# Substitutions in a nanobody designed against gamma carboxymuconolactone decarboxylase

Target, from *Bradyrhizobium retamae*: MADSDLFERGLKKRRQVLGEKYVDANLAGSDDFMMTFQRAVTELAWGYAWSRPGLDQKTRSLLTLGILGGLGRFQELGIYINAALASGATVDEIKEALVQITVYCGTPAGRQAFLAAHDALKSHTD

Starting nanobody: DVQLVESGGGLVQAGGSLRVSCAASGRTKRILTSGWFRQAPGKEREFVAAIKSLDDSTYYADSVKGRFTISRDSAKNTVYLQMNSLKPEDTAVYYCAAITYLPGVKLSNPEDWNYWGQGTQVTVSS

This is the structural model for those sequences.
């Protein structure tokens, strides 16, 4: 496992995909106990998986929506709607990922995925 | 990847009306929110109005509510600002702006808008 270089690469990617303001607030709000988690996710998800060149960032973001929807992680799915937008996805492309969830994970999961995505797409900060 | 071009500015008498337009080109399907800011000489750029692509919900600065109407024509990739009951204090350069990525966006904060046009002058004489 790479050391500080993996963390720095991961932090850059995490900020790019989830937004600098959001990421920095999460890190600033973390005590030593939670920093173990934050370091792990920054290195492994962002430094490793999201930094891999074999799948472009837009495609990876849409795949992530499918995974979260299939696992019933609808709160996280809502967060990753913004990640997909930041990665260059259109609303139409996001809807296609939600259709895939609906067919392959069942209409109850699809309903919840559509509702979570719709809520995220309607929201804005005041 | 998104370009914005304003048009329709000009000179108008107090109490009159004017419509400014913003044509978008490039990857326009990524636009989540379109809006208008204005800047009078010696003042900071201030929020005027915004419209969301998803549901056409609209937002207005208090100083223009009831007088200005923002709208869009998705077929033409164009956003309009209809300005009625114009006052001399409405004199400014009007800038079209767009958001393609929304985590933690505050509509009134110009730094949260990631695409800008060149501006069009609106002058209201008494």
């Amino acid at each position: 496992m790479a050391d500080s270089d993996l963390f720095e690469r991961g932090l850059k990617k995490r900020r790019q995909v989830l937004g600098e303001k959001y990421v920095d607030a999460n890190l600033a709000g973390s005590d030593d106990f939670m920093m173990t988690f934050q370091r792990a996710v920054t290195e492994l998800a962002w430094g490793y998986a999201w930094s891999r060149p074999g799948l472009d960032q837009k495609t990876r973001s849409l795949l992530t929506l499918g995974i979260l929807g299939g696992l019933g992680r609808f709160q996280e799915l809502g967060i990753y709607i913004n990640a997909a937008l930041a990665s260059g996805a259109t609303v139409d492309e996001i809807k296609e990922a939600l259709v895939q969830i609906t067919v392959y994970c069942g209409t109850p999961a699809g309903r919840q995925a559509f509702l979570a995505a719709h809520d995220a797409l309607k929201s804005h900060t005041d | 990847d998104v370009q914005l071009v304003e048009s329709g500015g000009g000179l108008v008498q107090a109490g009159g009306s004017l419509r400014v337009s913003c044509a978008a080109s490039g990857r326009t399907k990524r636009i989540l929110t379109s809006g208008w800011f204005r800047q009078a000489p010696g003042k900071e750029r201030e929020f005027v109005a915004a419209i969301k692509s998803l549901d056409d919900s609209t937002y207005y600065a208090d100083s223009v509510k009831g007088r200005f109407t923002i709208s869009r024509d998705s077929a033409k990739n164009t956003v309009y600002l209809q300005m009625n009951s114009l006052k001399p204090e409405d004199t400014a350069v009007y800038y079209c702006a767009a958001i393609t990525y929304l985590p933690g966006v505050k509509l009134s904060n110009p730094e949260d808008w990631n695409y800008w046009g060149q501006g069009t002058q609106v002058t209201v004489s008494s």

The target site comprises helical residues Leu18, Tyr22, Asn82, Leu85, Ala86, Val91, His118 and Ala120 to Lys122, the Gly88 to Thr90 loop, and the tail from Ser123 to Asp126. All structures and outcomes here are computer predictions, not measurements.

Both chains are numbered sequentially, without an antibody numbering scheme. Substituted residues belong to the binder, and their contact partners to the target. Each round modifies the incumbent, the best design so far, and is compared with it.

## Round 1

CDR3 receives p.Leu102Phe and p.Pro103Leu. The starting design has no reliable placement, so neither original residue has assignable contacts. The variant ranks worse and is dropped. Its placement is also uncertain, leaving no contacts to explain the result.

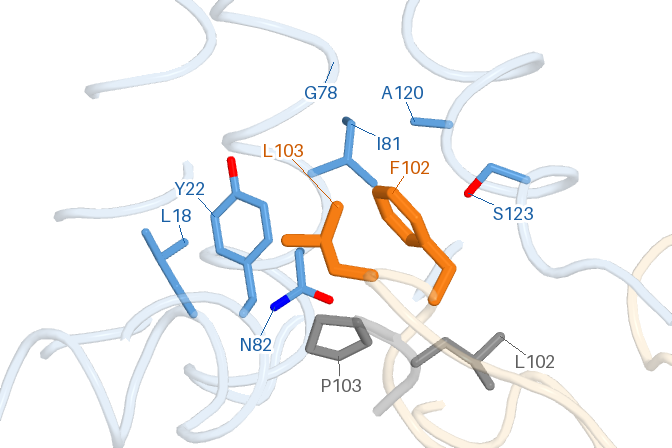
Substitutions p.Leu102Phe and p.Pro103Leu near target Leu18, Tyr22 and Asn82, with old side chains gray, new ones orange and target residues blue. Here and below, any dashes link polar atoms that lie close in one sampled model; the text counts only contacts that most of the models share.

## Round 2

Still without known contacts, CDR3 takes p.Tyr101Asn and p.Leu102Asn. Computed binding goes up, and this becomes the incumbent. A pose emerges with Asn101 against target Ala86 and Asn102 grazing Asn82. Smaller polar side chains may let the loop settle, though their contributions cannot be separated.

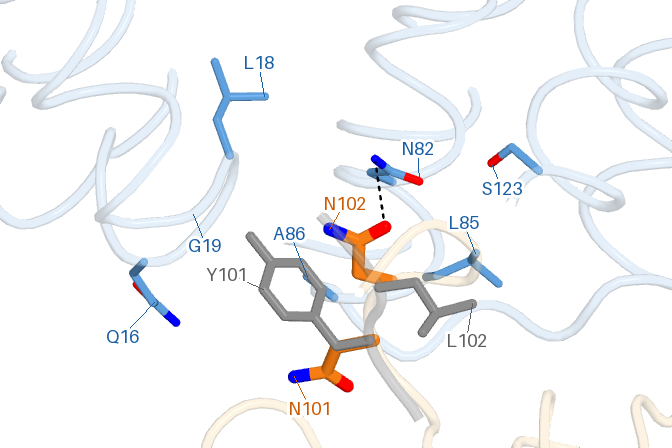
Substitutions p.Tyr101Asn and p.Leu102Asn near target Asn82, Leu85 and Ala86.

## Round 3

The substitutions are p.Pro103Leu and p.Val105Ile. Pro103 rests against target Leu85 and Leu121, while the Val105 backbone hydrogen-bonds to Thr125. The pair is predicted to be neutral and is not kept.

Leu103 meets target Leu18, Tyr22 and Asn82, and Ile105 adds His124 and a backbone bond with Thr125. Binder Leu54, however, leaves target Leu121, so gains and losses may cancel.

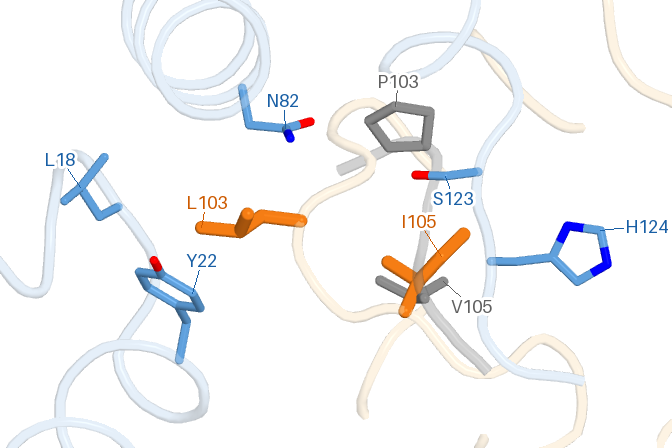
Substitutions p.Pro103Leu and p.Val105Ile near target Tyr22, Asn82 and His124, with the old binder overlaid on the new pose.

## Round 4

Here p.Arg30His in CDR1 accompanies p.Pro103Tyr. Arg30 touches target Gly88 and hydrogen-bonds to the Leu85 backbone; Pro103 contacts Leu85 and Leu121. The variant comes out ahead in the prediction and is adopted.

The pose shifts. His30 bonds to the target's Gly88 backbone and meets Thr90. Tyr103 bonds to the Val17 and Leu18 backbone and lies against Leu18, Gly19, Asn82 and Ala86. Binder Asp55 gains a salt bridge to target Lys122, and binder Arg27 is no longer near the like-charged target Lys58. Better charge pairing plausibly contributes.

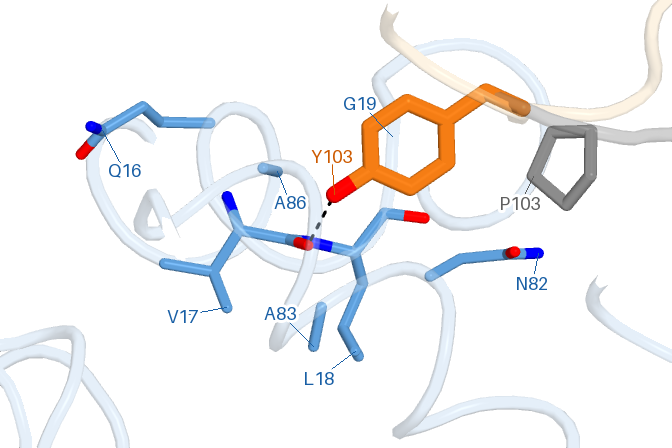
Substitution p.Pro103Tyr near target Val17, Leu18 and Asn82, with the old binder overlaid on the new pose.

## Round 5

This round combines p.Lys52Phe and p.Ser53Trp in CDR2 with p.Asn114Gln in CDR3. Only Lys52 has steady contacts, hydrogen-bonding to target His124 and the Lys122 backbone. By the score the variant is superior, and all three are retained.

Phe52 lies against those same residues, and binder Ser57 gains a hydrogen bond to target Lys122; Trp53 and Gln114 make no lasting contact. Replacing a positive charge beside the target lysine with a ring may help, but is not tested alone.

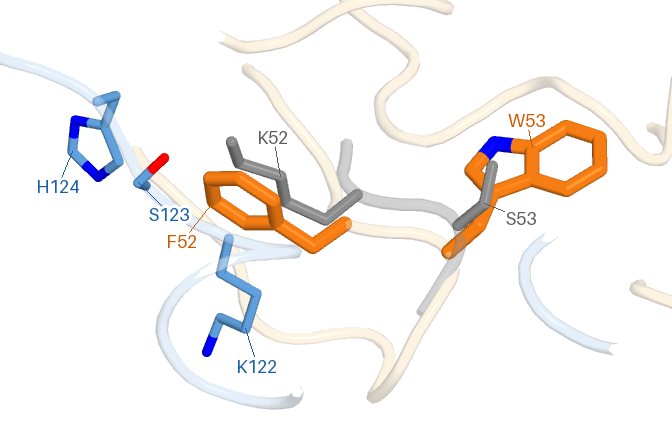
Substitutions p.Lys52Phe and p.Ser53Trp near target Lys122, Ser123 and His124.

## Round 6

CDR3 takes p.Tyr103Thr, p.Gly104Arg and p.Ser108Asn. Tyr103 contacts target Asn82, Gly104 brushes Thr125, and Ser108 bonds to Asp126 through backbone and side chain. Computed binding goes down, so the incumbent stays.

Thr103 bonds to target Asn82 and Ala120, and Arg104 reaches Leu18, Tyr22 and Asn82. Asn108 lets go of Asp126, as does binder Leu107, suggesting that the new contacts do not repay a looser hold on the tail.

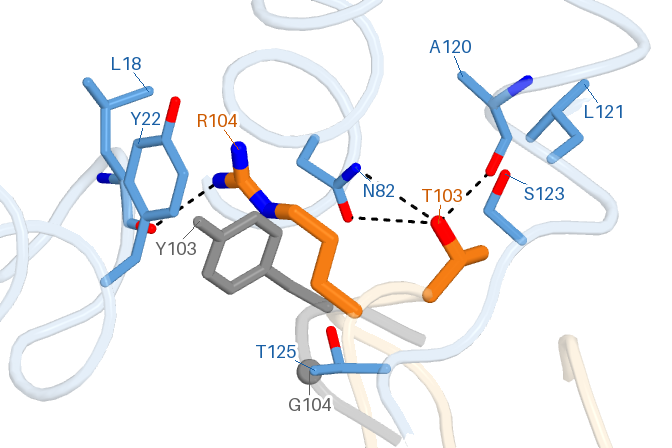
Substitutions p.Tyr103Thr and p.Gly104Arg near target Leu18, Tyr22, Asn82 and Ala120.

## Round 7

The single substitution p.Leu32Arg alters a CDR1 residue resting on target Leu85. It is predicted to be strongly deleterious and is discarded.

Arg32 contacts target Leu85 and Val91, while binder His30 loses Thr90 and binder Asn102 loses its Ala120 bond. A charged group probably suits this hydrophobic patch poorly.

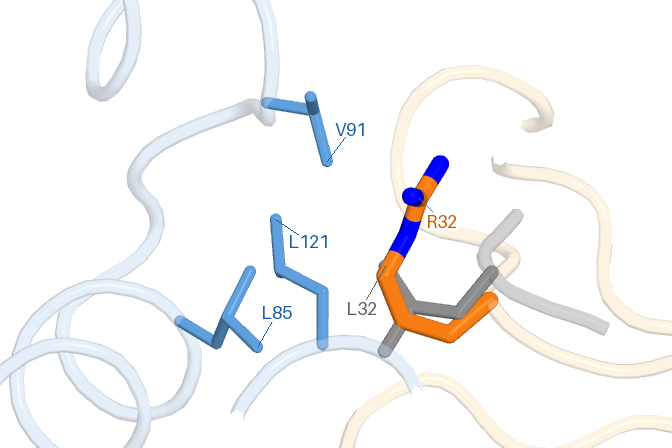
Substitution p.Leu32Arg near target Leu85, Val91 and Leu121.

## Round 8

In CDR2, p.Tyr59Ile replaces a ring lying against target Asp126. The variant ranks better and becomes the incumbent. Ile59 only skims target His124, and binder Leu107 loses packing against Asp126, so the contacts do not explain the gain.

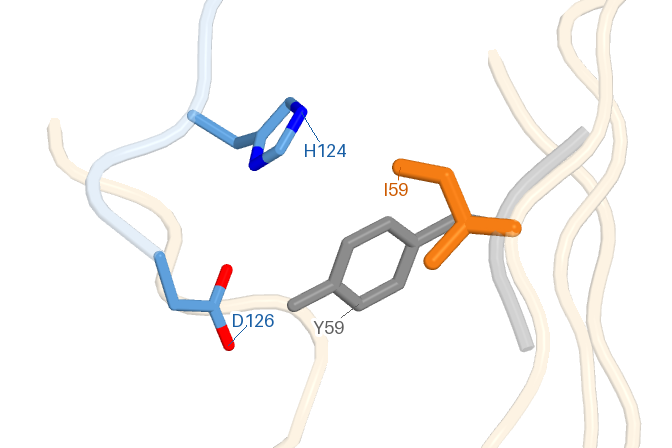
Substitution p.Tyr59Ile near target His124 and Asp126.

## Round 9

The substitutions are p.Leu54Ile, p.Tyr103Ile and p.Leu107Asp. Leu54 contacts target His118, Leu121 and Lys122; Tyr103 contacts Tyr22 and Asn82; Leu107 meets His124 and bonds through its backbone to Asp126. The variant falls far behind in the prediction and is dropped.

It cannot be placed reliably. Branched isoleucines may fit poorly, or Asp107 may repel target Asp126, but neither idea can be checked.

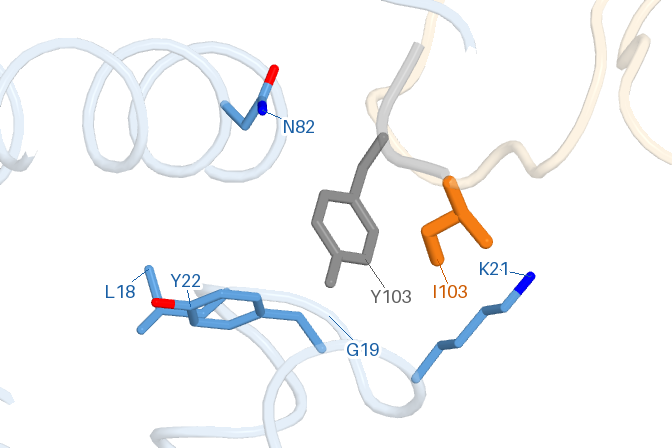
Substitution p.Tyr103Ile near target Leu18, Tyr22 and Asn82, with the variant overlaid on the earlier pose.

## Round 10

Alone, p.Tyr103Gln replaces the ring contacting target Tyr22 and Asn82. Computed binding is essentially unchanged, and Tyr103 stays. Gln103 hydrogen-bonds to the target's Leu18 backbone, which apparently offsets the lost packing.

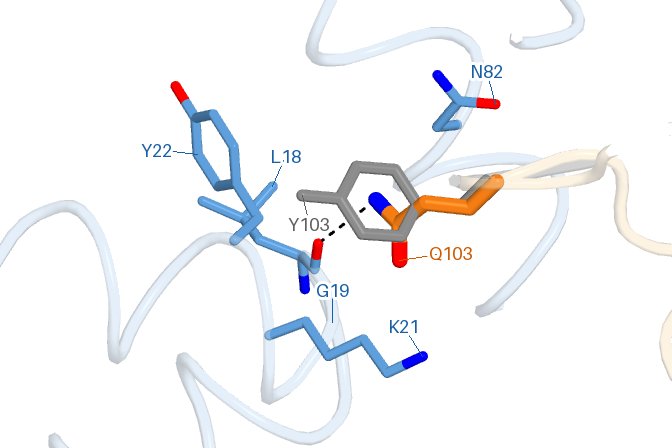
Substitution p.Tyr103Gln near target Leu18, Tyr22 and Asn82.

## Round 11

Two hydroxyls are removed by p.Ser57Ala and p.Tyr103Phe. Ser57 hydrogen-bonds to target Lys122, and Tyr103 lies against Tyr22 and Asn82. The result is far inferior by the score and is not retained.

Ala57 scarcely reaches target Lys122. Phe103 keeps both partners and adds Ile79, and binder Asp112 gains a salt bridge to target Lys21. The lost Ser57 bond is a plausible cause, though the tyrosine hydroxyl may also matter.

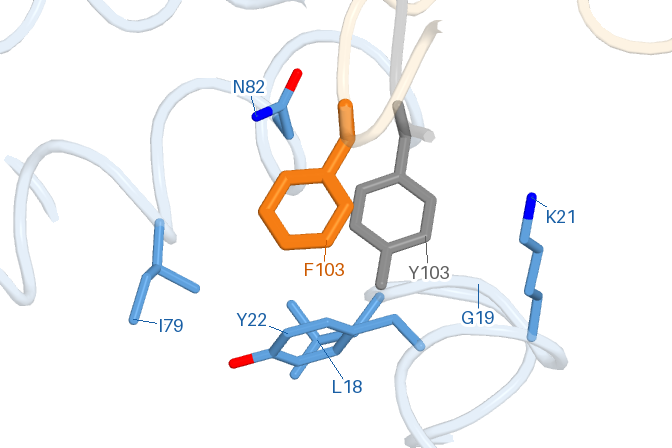
Substitution p.Tyr103Phe near target Tyr22, Ile79 and Asn82.

## Round 12

This variant carries p.Leu54Ile, p.Asn102Gly and p.Tyr103Leu. Leu54 contacts target His118, Leu121 and Lys122, and Tyr103 contacts Tyr22 and Asn82. Asn102 hydrogen-bonds to the backbone of Ala120, Leu121 and Ser123, and to the Ser123 side chain. Computed binding drops sharply; the incumbent stands.

Ile54 loses target His118, Gly102 bonds only through its backbone to Asn82 and Ser123, and Leu103 adds Leu18 and Ile79. The extra packing seemingly cannot make up for the losses at binder positions 54 and 102.

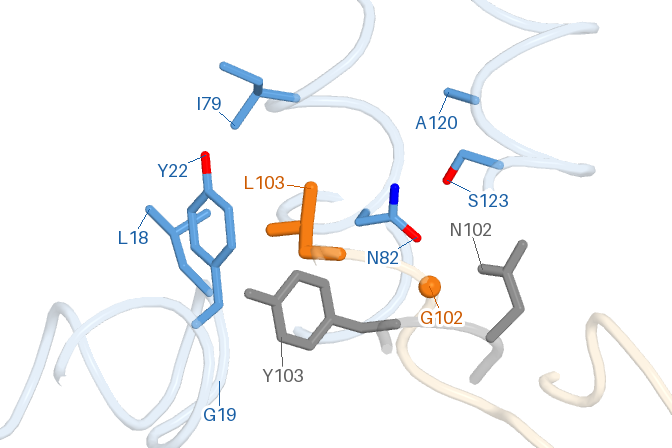
Substitutions p.Asn102Gly and p.Tyr103Leu near target Tyr22, Asn82, Ala120 and Ser123.

## Round 13

The three CDRs receive p.Leu32Phe, p.Phe52Tyr and p.Gly104Pro. Leu32 touches target Leu85, Phe52 meets Lys122 and His124, and Gly104 grazes Thr125. The variant ranks much worse and is set aside. No dependable pose remains; added bulk or a stiffened CDR3 could be responsible.

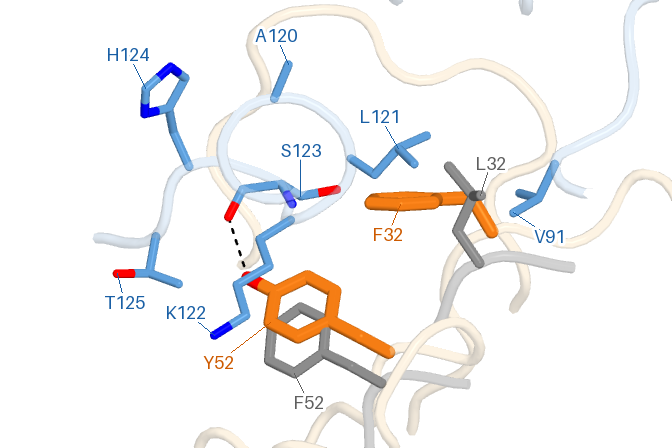
Substitutions p.Phe52Tyr and p.Leu32Phe near target Val91, Leu121, Lys122 and His124.

## Round 14

The substitutions are p.His30Tyr, p.Ser57Asn and p.Leu107Asn. His30 contacts target Gly88 and Thr90, Ser57 bonds to Lys122, and Leu107 engages His124 and Asp126. Together they are predicted to be highly deleterious, and none is kept.

Tyr30 adds a bond to the target's Gly88 backbone, Asn57 hardly touches Lys122, and Asn107 bonds to Ser123 and His124 instead of Asp126. Binder Phe52 loses target His124, and binder Asn102 its Ser123 bonds. This rearrangement around the tail may account for the decline.

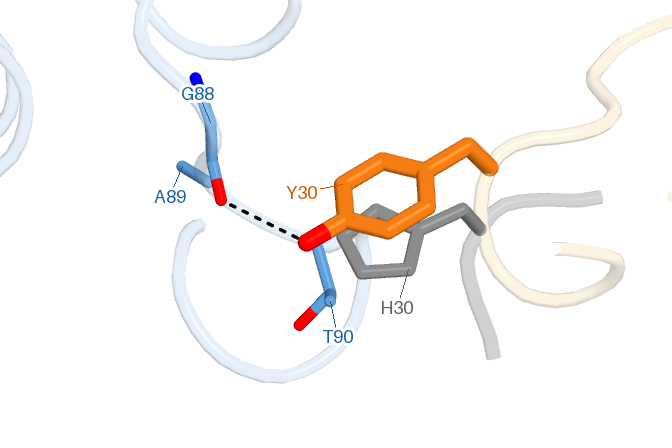
Substitution p.His30Tyr near target Gly88, Ala89 and Thr90.

## Round 15

CDR3 takes p.Asn102Leu, p.Tyr103Asn and p.Asn109Asp. Asn102 bonds to target Ala120, Leu121 and Ser123, Tyr103 meets Tyr22 and Asn82, and Asn109 has no stable partner. The variant comes out behind in the prediction and is dropped.

Leu102 merely rests on target Leu121, Asn103 skims Leu18, Gly19 and Asn82, and Asp109 stays unengaged. Lost hydrogen bonds and thinner packing probably both count.

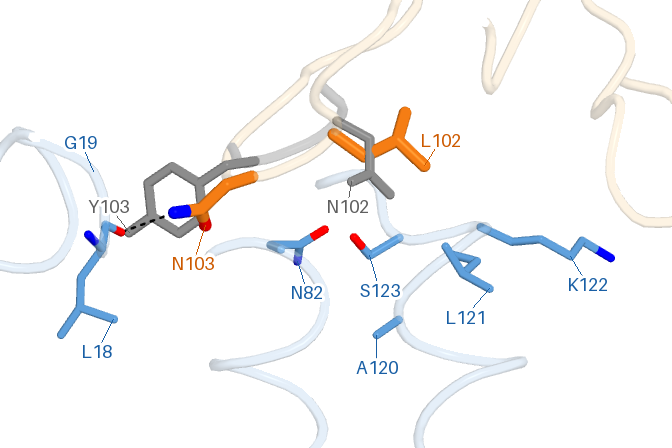
Substitutions p.Asn102Leu and p.Tyr103Asn near target Leu18, Asn82, Leu121 and Ser123.

## Round 16

Here p.Leu32Arg joins p.Asn102Gln and p.Tyr103Arg. Leu32 contacts target Leu85, Asn102 bonds to Ala120, Leu121 and Ser123, and Tyr103 meets Tyr22 and Asn82. Computed binding goes down steeply, leaving the incumbent in place.

Arg32 lies against target Leu85 and Leu121. The longer Gln102 bonds only to Ser123, and Arg103 reaches Leu18, Tyr22 and Asn82. Since p.Leu32Arg is costly alone, it could explain much of the loss.

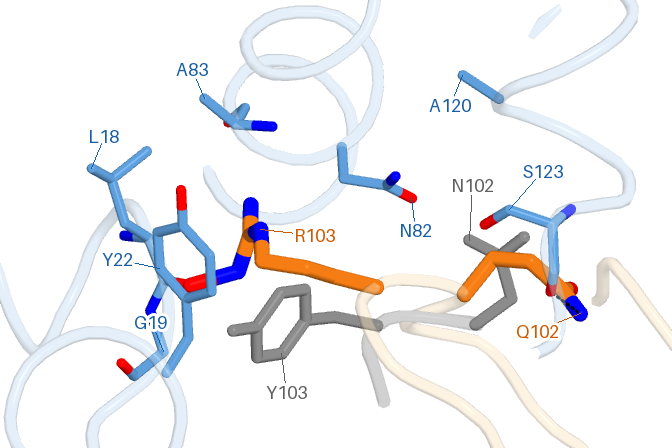
Substitutions p.Tyr103Arg and p.Asn102Gln near target Leu18, Tyr22, Asn82 and Ser123.

## The resulting design

The round 8 design is the best overall, ranking far above the start with a confidently predicted interface. It carries p.Arg30His, p.Lys52Phe, p.Ser53Trp, p.Tyr59Ile, p.Tyr101Asn, p.Leu102Asn, p.Pro103Tyr and p.Asn114Gln.

Final sequence: DVQLVESGGGLVQAGGSLRVSCAASGRTKHILTSGWFRQAPGKEREFVAAIFWLDDSTIYADSVKGRFTISRDSAKNTVYLQMNSLKPEDTAVYYCAAITNNYGVKLSNPEDWQYWGQGTQVTVSS

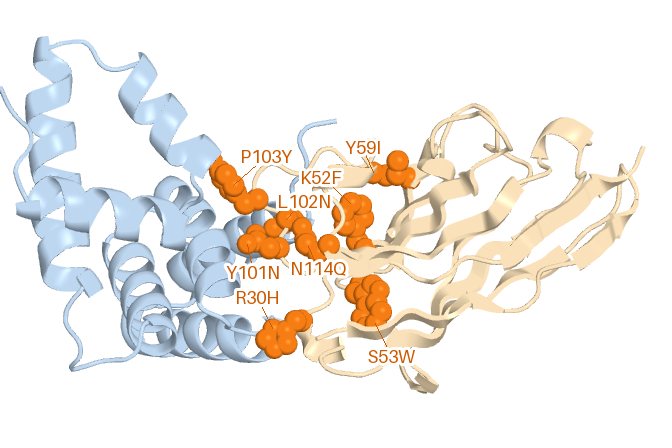
The final complex, with the target pale blue, the binder pale orange and side chains that differ from the start as orange spheres.

## What the target wants

The predictions favor a binder that holds the end of the target's last helix and its tail. Binder Asn102 supplies a short amide for the backbone of target Ala120, Leu121 and Ser123, while binder residues 105 to 108 follow His124 to Asp126, largely through backbone hydrogen bonds and the Ser108 hydroxyl. Target Lys122 is surrounded by the binder's aromatic Phe52, aliphatic Leu54, acidic Asp55 and hydrogen-bonding Ser57.

Elsewhere, the predictions favor leucine at binder position 32 against target Leu85, with binder His30 on the Gly88 to Thr90 loop. Tyrosine and glutamine serve about equally at binder position 103, and isoleucine outranks tyrosine at 59.

The clearest thing to avoid is arginine at binder position 32. Variants replacing Leu54, Ser57, Asn102, Gly104, Leu107 or Ser108 also rank worse, although always alongside other substitutions. Additional contacts do not ensure a better prediction when existing ones are given up.